The target is an XRE family transcriptional regulator from Eubacteriales, or possibly one domain of it, and the binder is a 63-residue minibinder.

Target sequence: MDKSTTGKLSEILSTIDSAQEMEQYMDMPKVSDSFRTFSGYFRSLPAVYNMDSAEMIRKSGLERSYYYQVMKGKRNPGRDKVLRLCLAAGLGLKETTRALELSGNAMLYPRRRRDIILTVAINQKAGVDDTNLLLFKYGEEPLE

Starting binder sequence: DDEEKKDFLRQLRAQAKVIIKLEKRLKNDDGDDEEKEKQKKKLQEYIKFFGKFIKENVKKFSQ

Backbone model:
């Protein structure tokens, strides 16, 4: 969800002063999608639920207990952990952007060198290891 | 200069940790031969670039 969409929603919300209007606003598709959790969204994706947990843990490089805490919604993953999960699942840029948003992490910014490299890696469907190598080749730090 | 040296050392440590993790995973992975060979090639490429990175920066800070 981009900034211009949020700006439009803020304008609508600023005019609401009744419970009925509030409930109608909450039911708007653009707004109701904003109430999804990261773990709920991530697990709903076919690329994720069709992959067993052992394979996801291996491909993401996350520690096993941490992975399960994140998937159960007990821990909110940091930005690089979300990126590891999205890369491991082979998610595209649209899904990765949504995952970053739902986890409260900064979006990929197209004027930041590291984020440009990450965006290209996502478009290439690169795994975590290939992404870390690409980052290294261009002088950027690996995913944490 | 000191800031460039600090950046080099930080990157060196971070990349060494990545290589250690890749090596550990390769040794512990029960995957099929094709998958193991892919991981081995990725590790070899990573180590090759790591060596190049060290050589270039050691030369820079030694002169």
């Amino acid at each position: 969800m981009d900034k211009s969409t949020t700006g439009k929603l803020s304008e609508i919300l600023s005019t609401i002063d009744s419970a009925q209007e509030m409930e109608q606003y909450m039911d708007m598709p653009k707004v109701s999608d904003s109430f999804r959790t990261f773990s709920g969204y991530f697990r709903s994706l076919p690329a994720v639920y069709n992959m067993d947990s052992a394979e996801m843990i291996r491909k993401s490089g996350l520690e096993r207990s941490y992975y399960y805490q994140v998937m159960k919604g007990k821990r909110n993953p940091g930005r690089d952990k979300v990126l590891r999960l999205c890369l491991a699942a082979g998610l595209g840029l649209k899904e990765t952007t949504r995952a970053l948003e739902l986890s409260g992490n900064a979006m990929l910014y197209p004027r930041r060198r590291r984020d440009i490299i990450l965006t290209v890696a996502i478009n290439q469907k690169a795994g975590v290891d290939d992404t870390n190598l690409l980052l290294f080749k261009y002088g950027e730090e690996p995913l944490e | 200069d000191d800031e460039e040296k600090k950046d080099f050392l930080r990157q060196l440590r971070a990349q060494a940790k990545v290589i250690i993790k890749l090596e550990k995973r390769l040794k512990n992975d029960d995957g099929d031969d094709e998958e193991k060979e892919k991981q081995k090639k990725k590790l070899q490429e990573y180590i090759k670039f790591f060596g190049k990175f060290i050589k270039e920066n050691v030369k820079k800070f030694s002169q």

The site lies near the target's C-terminus, where a helical stretch bearing D129, D130, N132, L133, F136 and K137 leads into a loop of G139, E140, E141 and P142. The binder faces it with helices 1 and 2. All structures and binding outcomes described here are computed, not measured. Each step makes one swap in the parent, the best design up to that point, and is judged against it.

Step 1 is F53L, in binder helix 2, where the phenylalanine rests against target F136. In terms of predicted binding, it is a large step backward. No reliable pose emerges for the variant. The ring may be needed to enclose F136 or to support the binder's own core, and F53 stays.

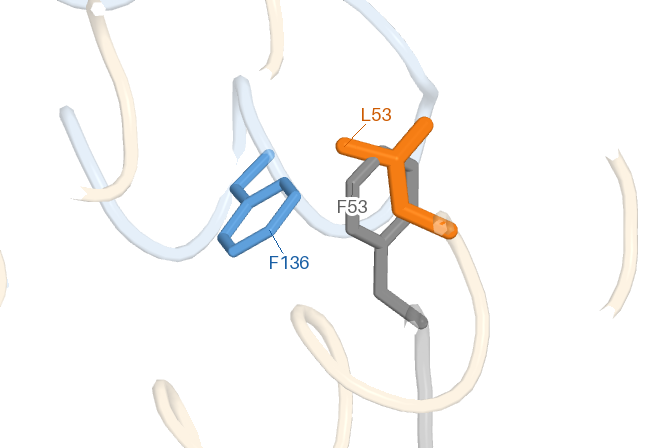
F53L beside target F136, with the old side chain gray, the new one orange and target residues blue, as in all the close-ups. Here and below, any dashes link polar atoms that lie close in one sampled model; the text follows the consensus of the predictions, so the two can differ.

Step 2, F49L, changes a helix 2 ring that lies against target F136 and K137. Predicted affinity is essentially maintained. Leucine reaches the same residues, while binder Y46 gains a hydrogen bond to the backbone of target N132 and binder Q11 loses one to target E140. An aliphatic side chain apparently serves here too, but with no gain the parent keeps F49.

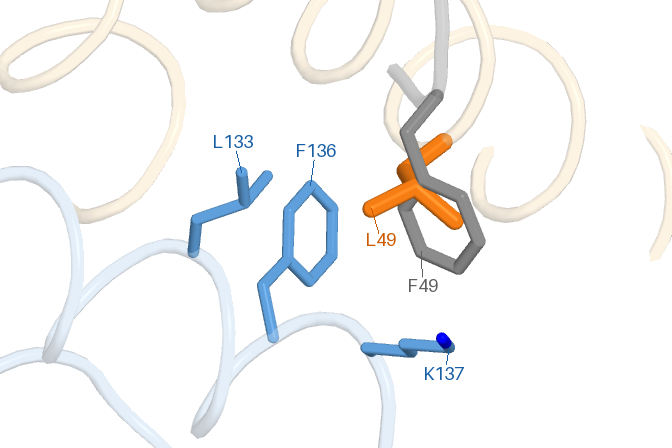
F49L with target L133, F136 and K137.

Step 3 evaluates Y46L, at a helix 2 tyrosine that lies across target N132, L133 and F136. The result is predicted to be a far looser binder than the parent. It cannot be placed on the target with confidence, perhaps because a short, branched side chain cannot cover the surface that a flat ring does. Y46 is retained.

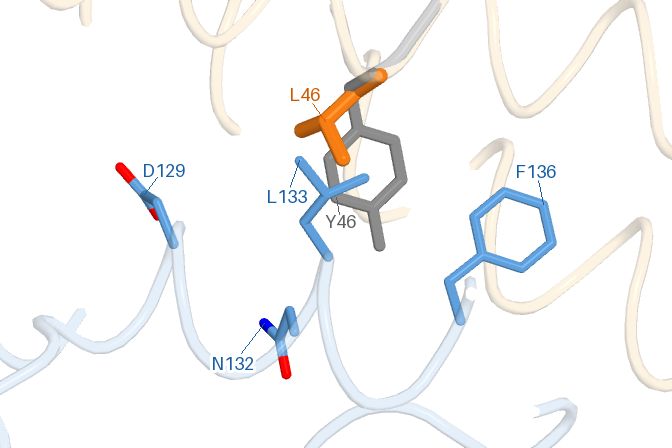
Y46L, superposed on the parent's pose, with target D129, N132, L133 and F136.

In step 4, R25L replaces a helix 1 arginine that forms a salt bridge with target D129. One would expect this variant to bind much more weakly. Leucine makes no lasting contact with the target, and a new hydrogen bond from binder Y46 to the target N132 backbone does not compensate. The charge pair at this end of the site appears important, and R25 stays.

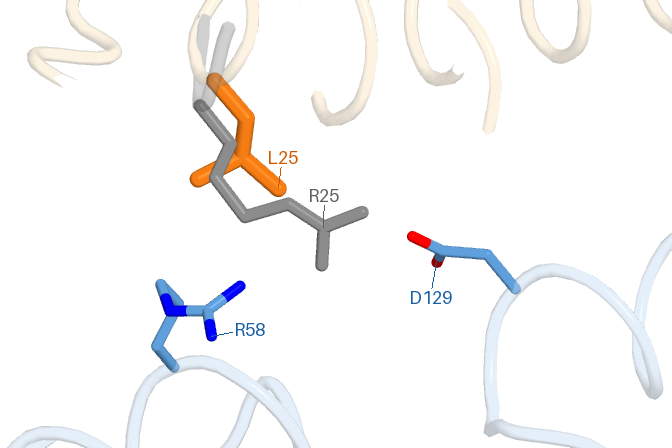
R25L with target R58 and D129.

Step 5 is Q15M, in helix 1, where glutamine sits against target F136 and P142. The methionine form is predicted to perform better than the parent. It touches the same residues, and a flexible, nonpolar side chain probably suits a phenyl ring and a proline better than an amide does.

The surrounding contacts also shift. Binder V18 and I19 now reach target F136, and binder Y46 hydrogen-bonds to the target D129 backbone. Binder L22 leaves target D129, binder F53 leaves F136, and binder E45 loses its salt bridge with target K137. Q15M is carried forward as the new parent.

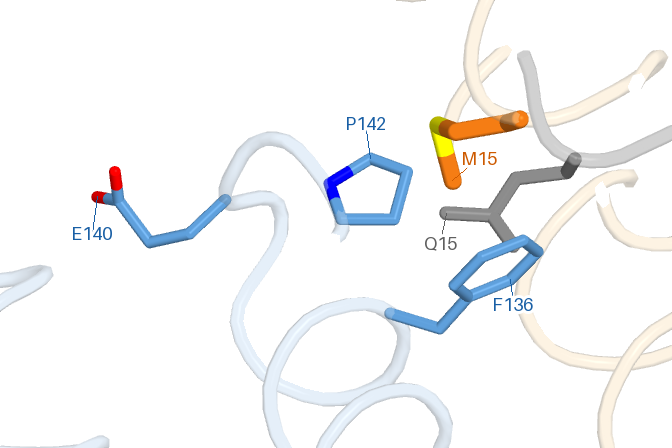
Q15M with target F136, E140 and P142.

Step 6, M15W, enlarges the side chain lying on target F136 and P142. The swap is predicted to destabilize the complex severely. Tryptophan adds contacts with target N132 and L135, and binder F53 returns to F136. However, binder Q11 loses its hydrogen bonds to the backbone of target G139 and E140, binder V18 comes off F136, and binder D7 ends up near the like-charged target E141. The bulky indole seems to displace its neighbors at a cost greater than its extra contacts repay, so M15 remains.

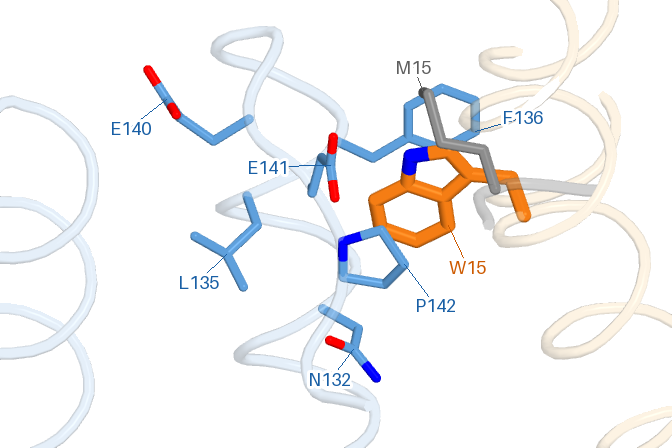
M15W with target N132, L135, F136, E140, E141 and P142.

Step 7 is I19Y, at a helix 1 isoleucine that now touches target F136. For predicted binding, this is a major setback. No dependable pose is found, possibly because a tyrosine ring is the wrong shape for the space beside F136. The parent keeps I19.

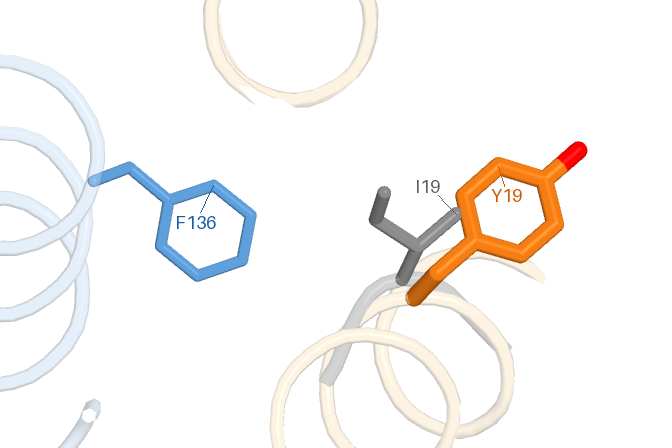
I19Y, superposed on the parent's pose, with target F136.

Step 8, E45R, reverses the charge of a helix 2 glutamate that rests on target L133. Predicted affinity worsens sharply. The binder adopts a different pose, in which the arginine only grazes target D129. Losing the negative charge near target K137 may contribute, although the parent has no salt bridge there. The swap is discarded.

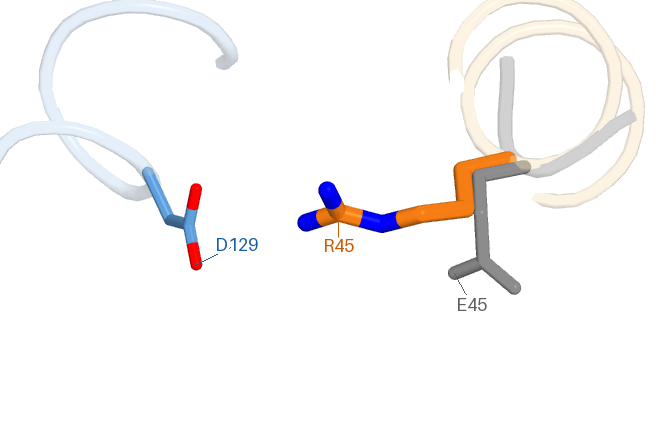
E45R with target D129, the parent binder superposed on the variant's pose.

Step 9 tests E45V, placing a small hydrophobic residue where the glutamate meets target L133. This is modeled as a much looser binder, with no well-defined pose. Valine lacks both the reach and the charge of glutamate and is less favorable in a helix, any of which could matter. E45 stays.

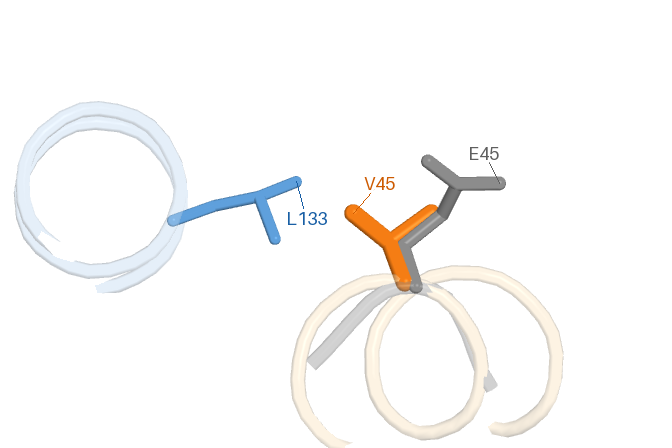
E45V, superposed on the parent's pose, with target L133.

In step 10, E45K puts a long, flexible, positive side chain in place of the same glutamate on target L133. The variant is expected to bind far more weakly, and it too has no reliable pose. Taken together, these swaps suggest that the acidic group itself matters, though the contact with L133 does not explain why. The parent is unchanged.

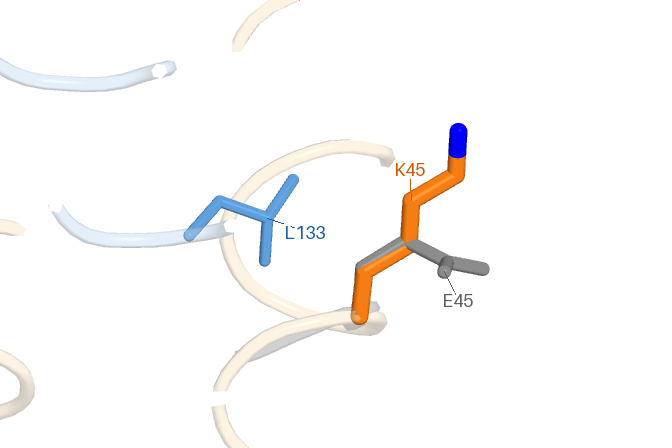
E45K, superposed on the parent's pose, with target L133.

Step 11 is Y46R. In the current parent, the tyrosine covers target N132, L133 and F136 and hydrogen-bonds to the backbone of D129 and L133. The arginine form is predicted to perform far worse, and its placement is uncertain. A flexible, charged side chain is probably a poor substitute for a ring on this largely nonpolar patch, so it is not kept.

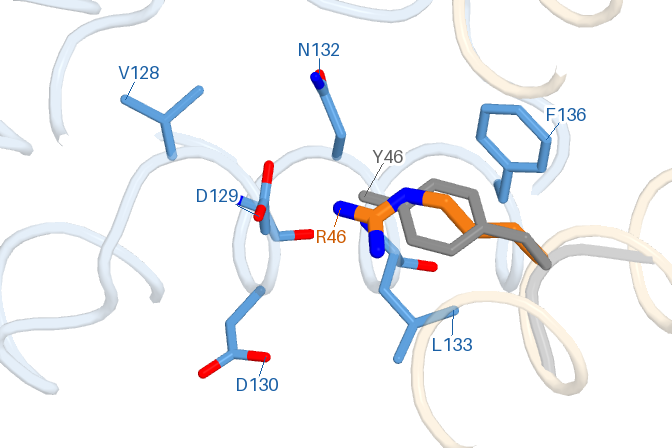
Y46R, superposed on the parent's pose, with target V128, D129, D130, N132, L133 and F136.

Step 12, R10N, alters the helix 1 arginine that pairs with target E141. It is predicted to destabilize the complex, though less drastically than the swap at R25. Asparagine, short and neutral, holds no persistent contact with the target. The lost salt bridge is the likely cause, and R10 stays.

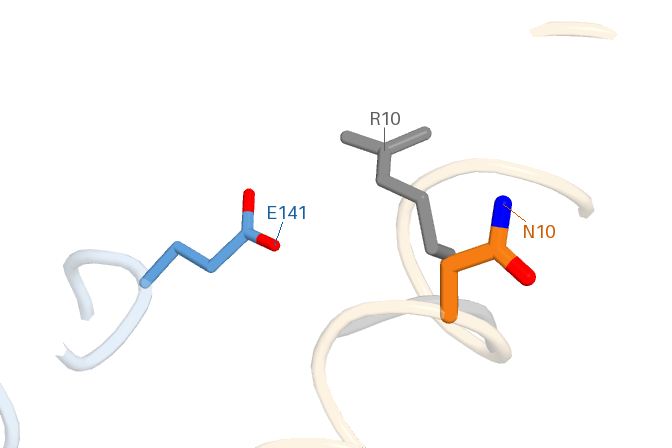
R10N with target E141.

Step 13 is Y46Q, again replacing the tyrosine that covers target N132, L133 and F136 and bonds to the nearby backbone. In predicted binding, it falls far behind the parent and yields no trustworthy pose. Glutamine can form hydrogen bonds but has no ring, which suggests that polar contacts cannot stand in for aromatic packing here. It is not carried forward.

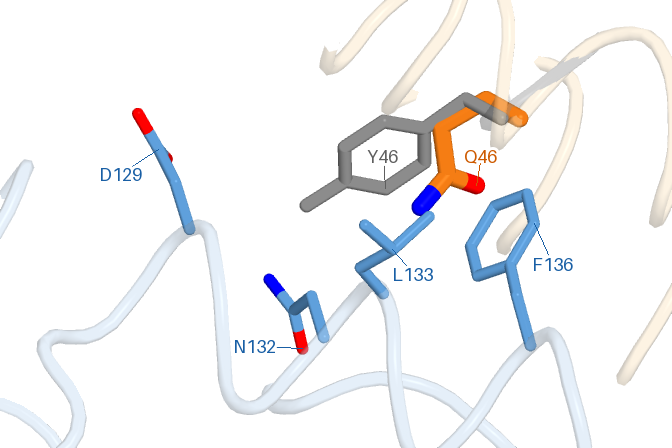
Y46Q, superposed on the parent's pose, with target D129, N132, L133 and F136.

Step 14, Q11L, changes a helix 1 glutamine that hydrogen-bonds to the backbone of target G139 and E140 and lies against E140 and E141. Predicted affinity drops steeply. Leucine still touches E140 and E141 but cannot make the hydrogen bonds, and binder M15 loses contact with target P142. The amide probably anchors this part of the helix to the target loop, and Q11 is retained.

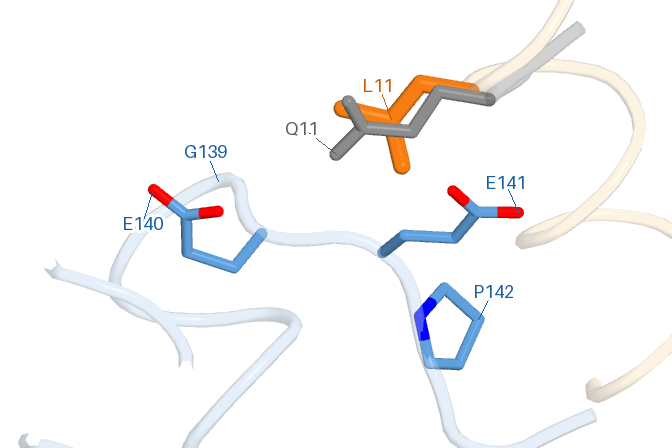
Q11L with target G139, E140, E141 and P142.

Step 15 evaluates Y46F, which removes the hydroxyl from the tyrosine that lies on target N132, L133 and F136 and bonds to the D129 and L133 backbone. The result is predicted to be a tighter binder than the parent. Phenylalanine keeps the packing and gives up the hydrogen bonds. Alongside the leucine, arginine and glutamine variants, this points to the ring as the essential feature. The hydroxyl may cost more to remove from water than its bonds return. Y46F joins Q15M in the parent.

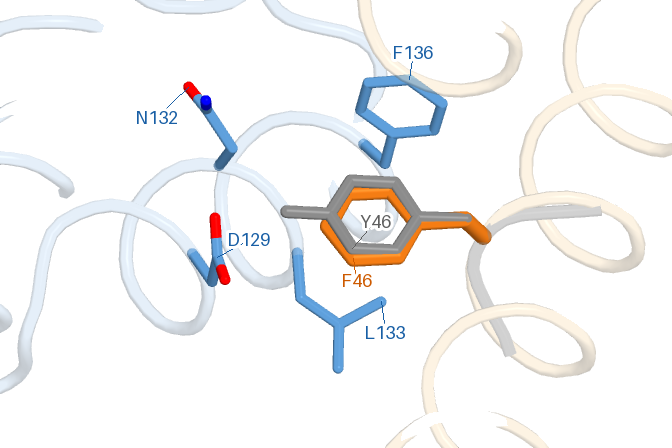
Y46F with target D129, N132, L133 and F136.

In step 16, Q11N shortens the glutamine that bonds to the backbone of target G139 and E140 and touches E140 and E141. One would expect the variant to bind about as tightly as the parent. Asparagine keeps the G139 hydrogen bond and the E141 contact but lets go of E140. Binder R10 now also lies against E141, and binder M15 and F53 reach G139. An amide able to bond to the loop seems sufficient, but without a gain Q11 stays.

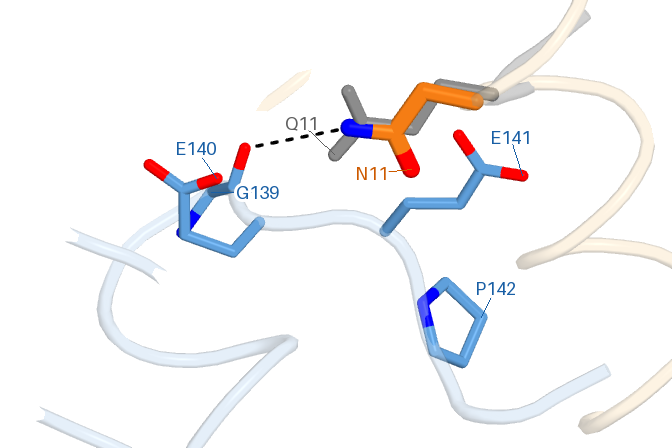
Q11N with target G139, E140, E141 and P142.

Step 17 is K17R, at a helix 1 lysine with no sustained target contact. The arginine form is predicted to perform much worse, and no reliable pose is obtained. The contacts offer no explanation for so large an effect from a swap that preserves charge. K17 is kept.

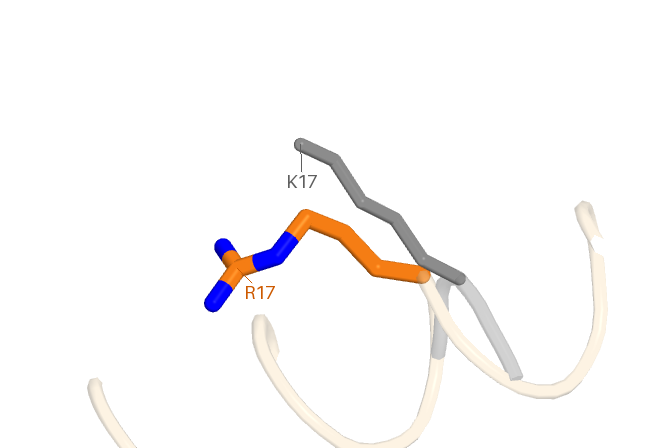
K17R, with no target residue near enough to be drawn.

Step 18, I19L, exchanges the isoleucine on target F136 for its isomer. It is predicted to destabilize the complex greatly, leaving the pose unresolved. Since tyrosine also fares badly here, the position may depend on the particular branching of isoleucine and not just on hydrophobicity, though this remains uncertain without a pose. I19 stays.

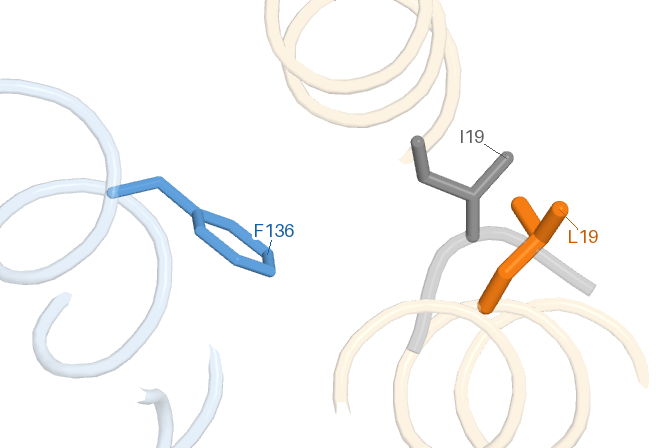
I19L, superposed on the parent's pose, with target F136.

The best design overall carries Q15M and Y46F. It is predicted to bind far better than the starting design, and its interface is modeled with confidence.

Final binder sequence: DDEEKKDFLRQLRAMAKVIIKLEKRLKNDDGDDEEKEKQKKKLQEFIKFFGKFIKENVKKFSQ

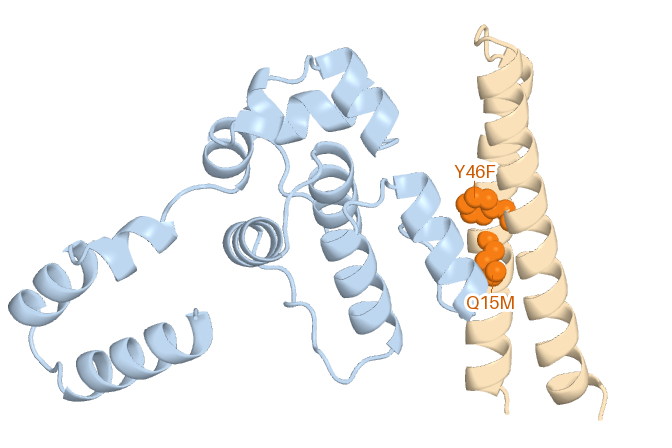
The final complex, with the target pale blue, the binder pale orange and the side chains changed by Q15M and Y46F as orange spheres.

For this target, the predictions favor a closely fitted nonpolar surface around its L133, F136 and P142, supplied by binder A14, M15, V18, I19, F46 and F49. Position 15 does best with methionine, 19 with isoleucine and 46 with an aromatic ring, preferably without a hydroxyl. Position 49 accepts either phenylalanine or leucine.

Around that center, they favor an amide at binder position 11 to bond to the target loop backbone, and arginines at 10 and 25 to pair with target E141 and D129. Binder K42 also pairs with target D130, although it is not varied here. Binder K17, E45 and F53 are best left alone, even though the final contacts do not explain their importance. The changes to avoid are excess bulk at 15, a different shape at 19, loss of the ring at 46, and hydrophobic replacements for the polar anchors at 11 and 25.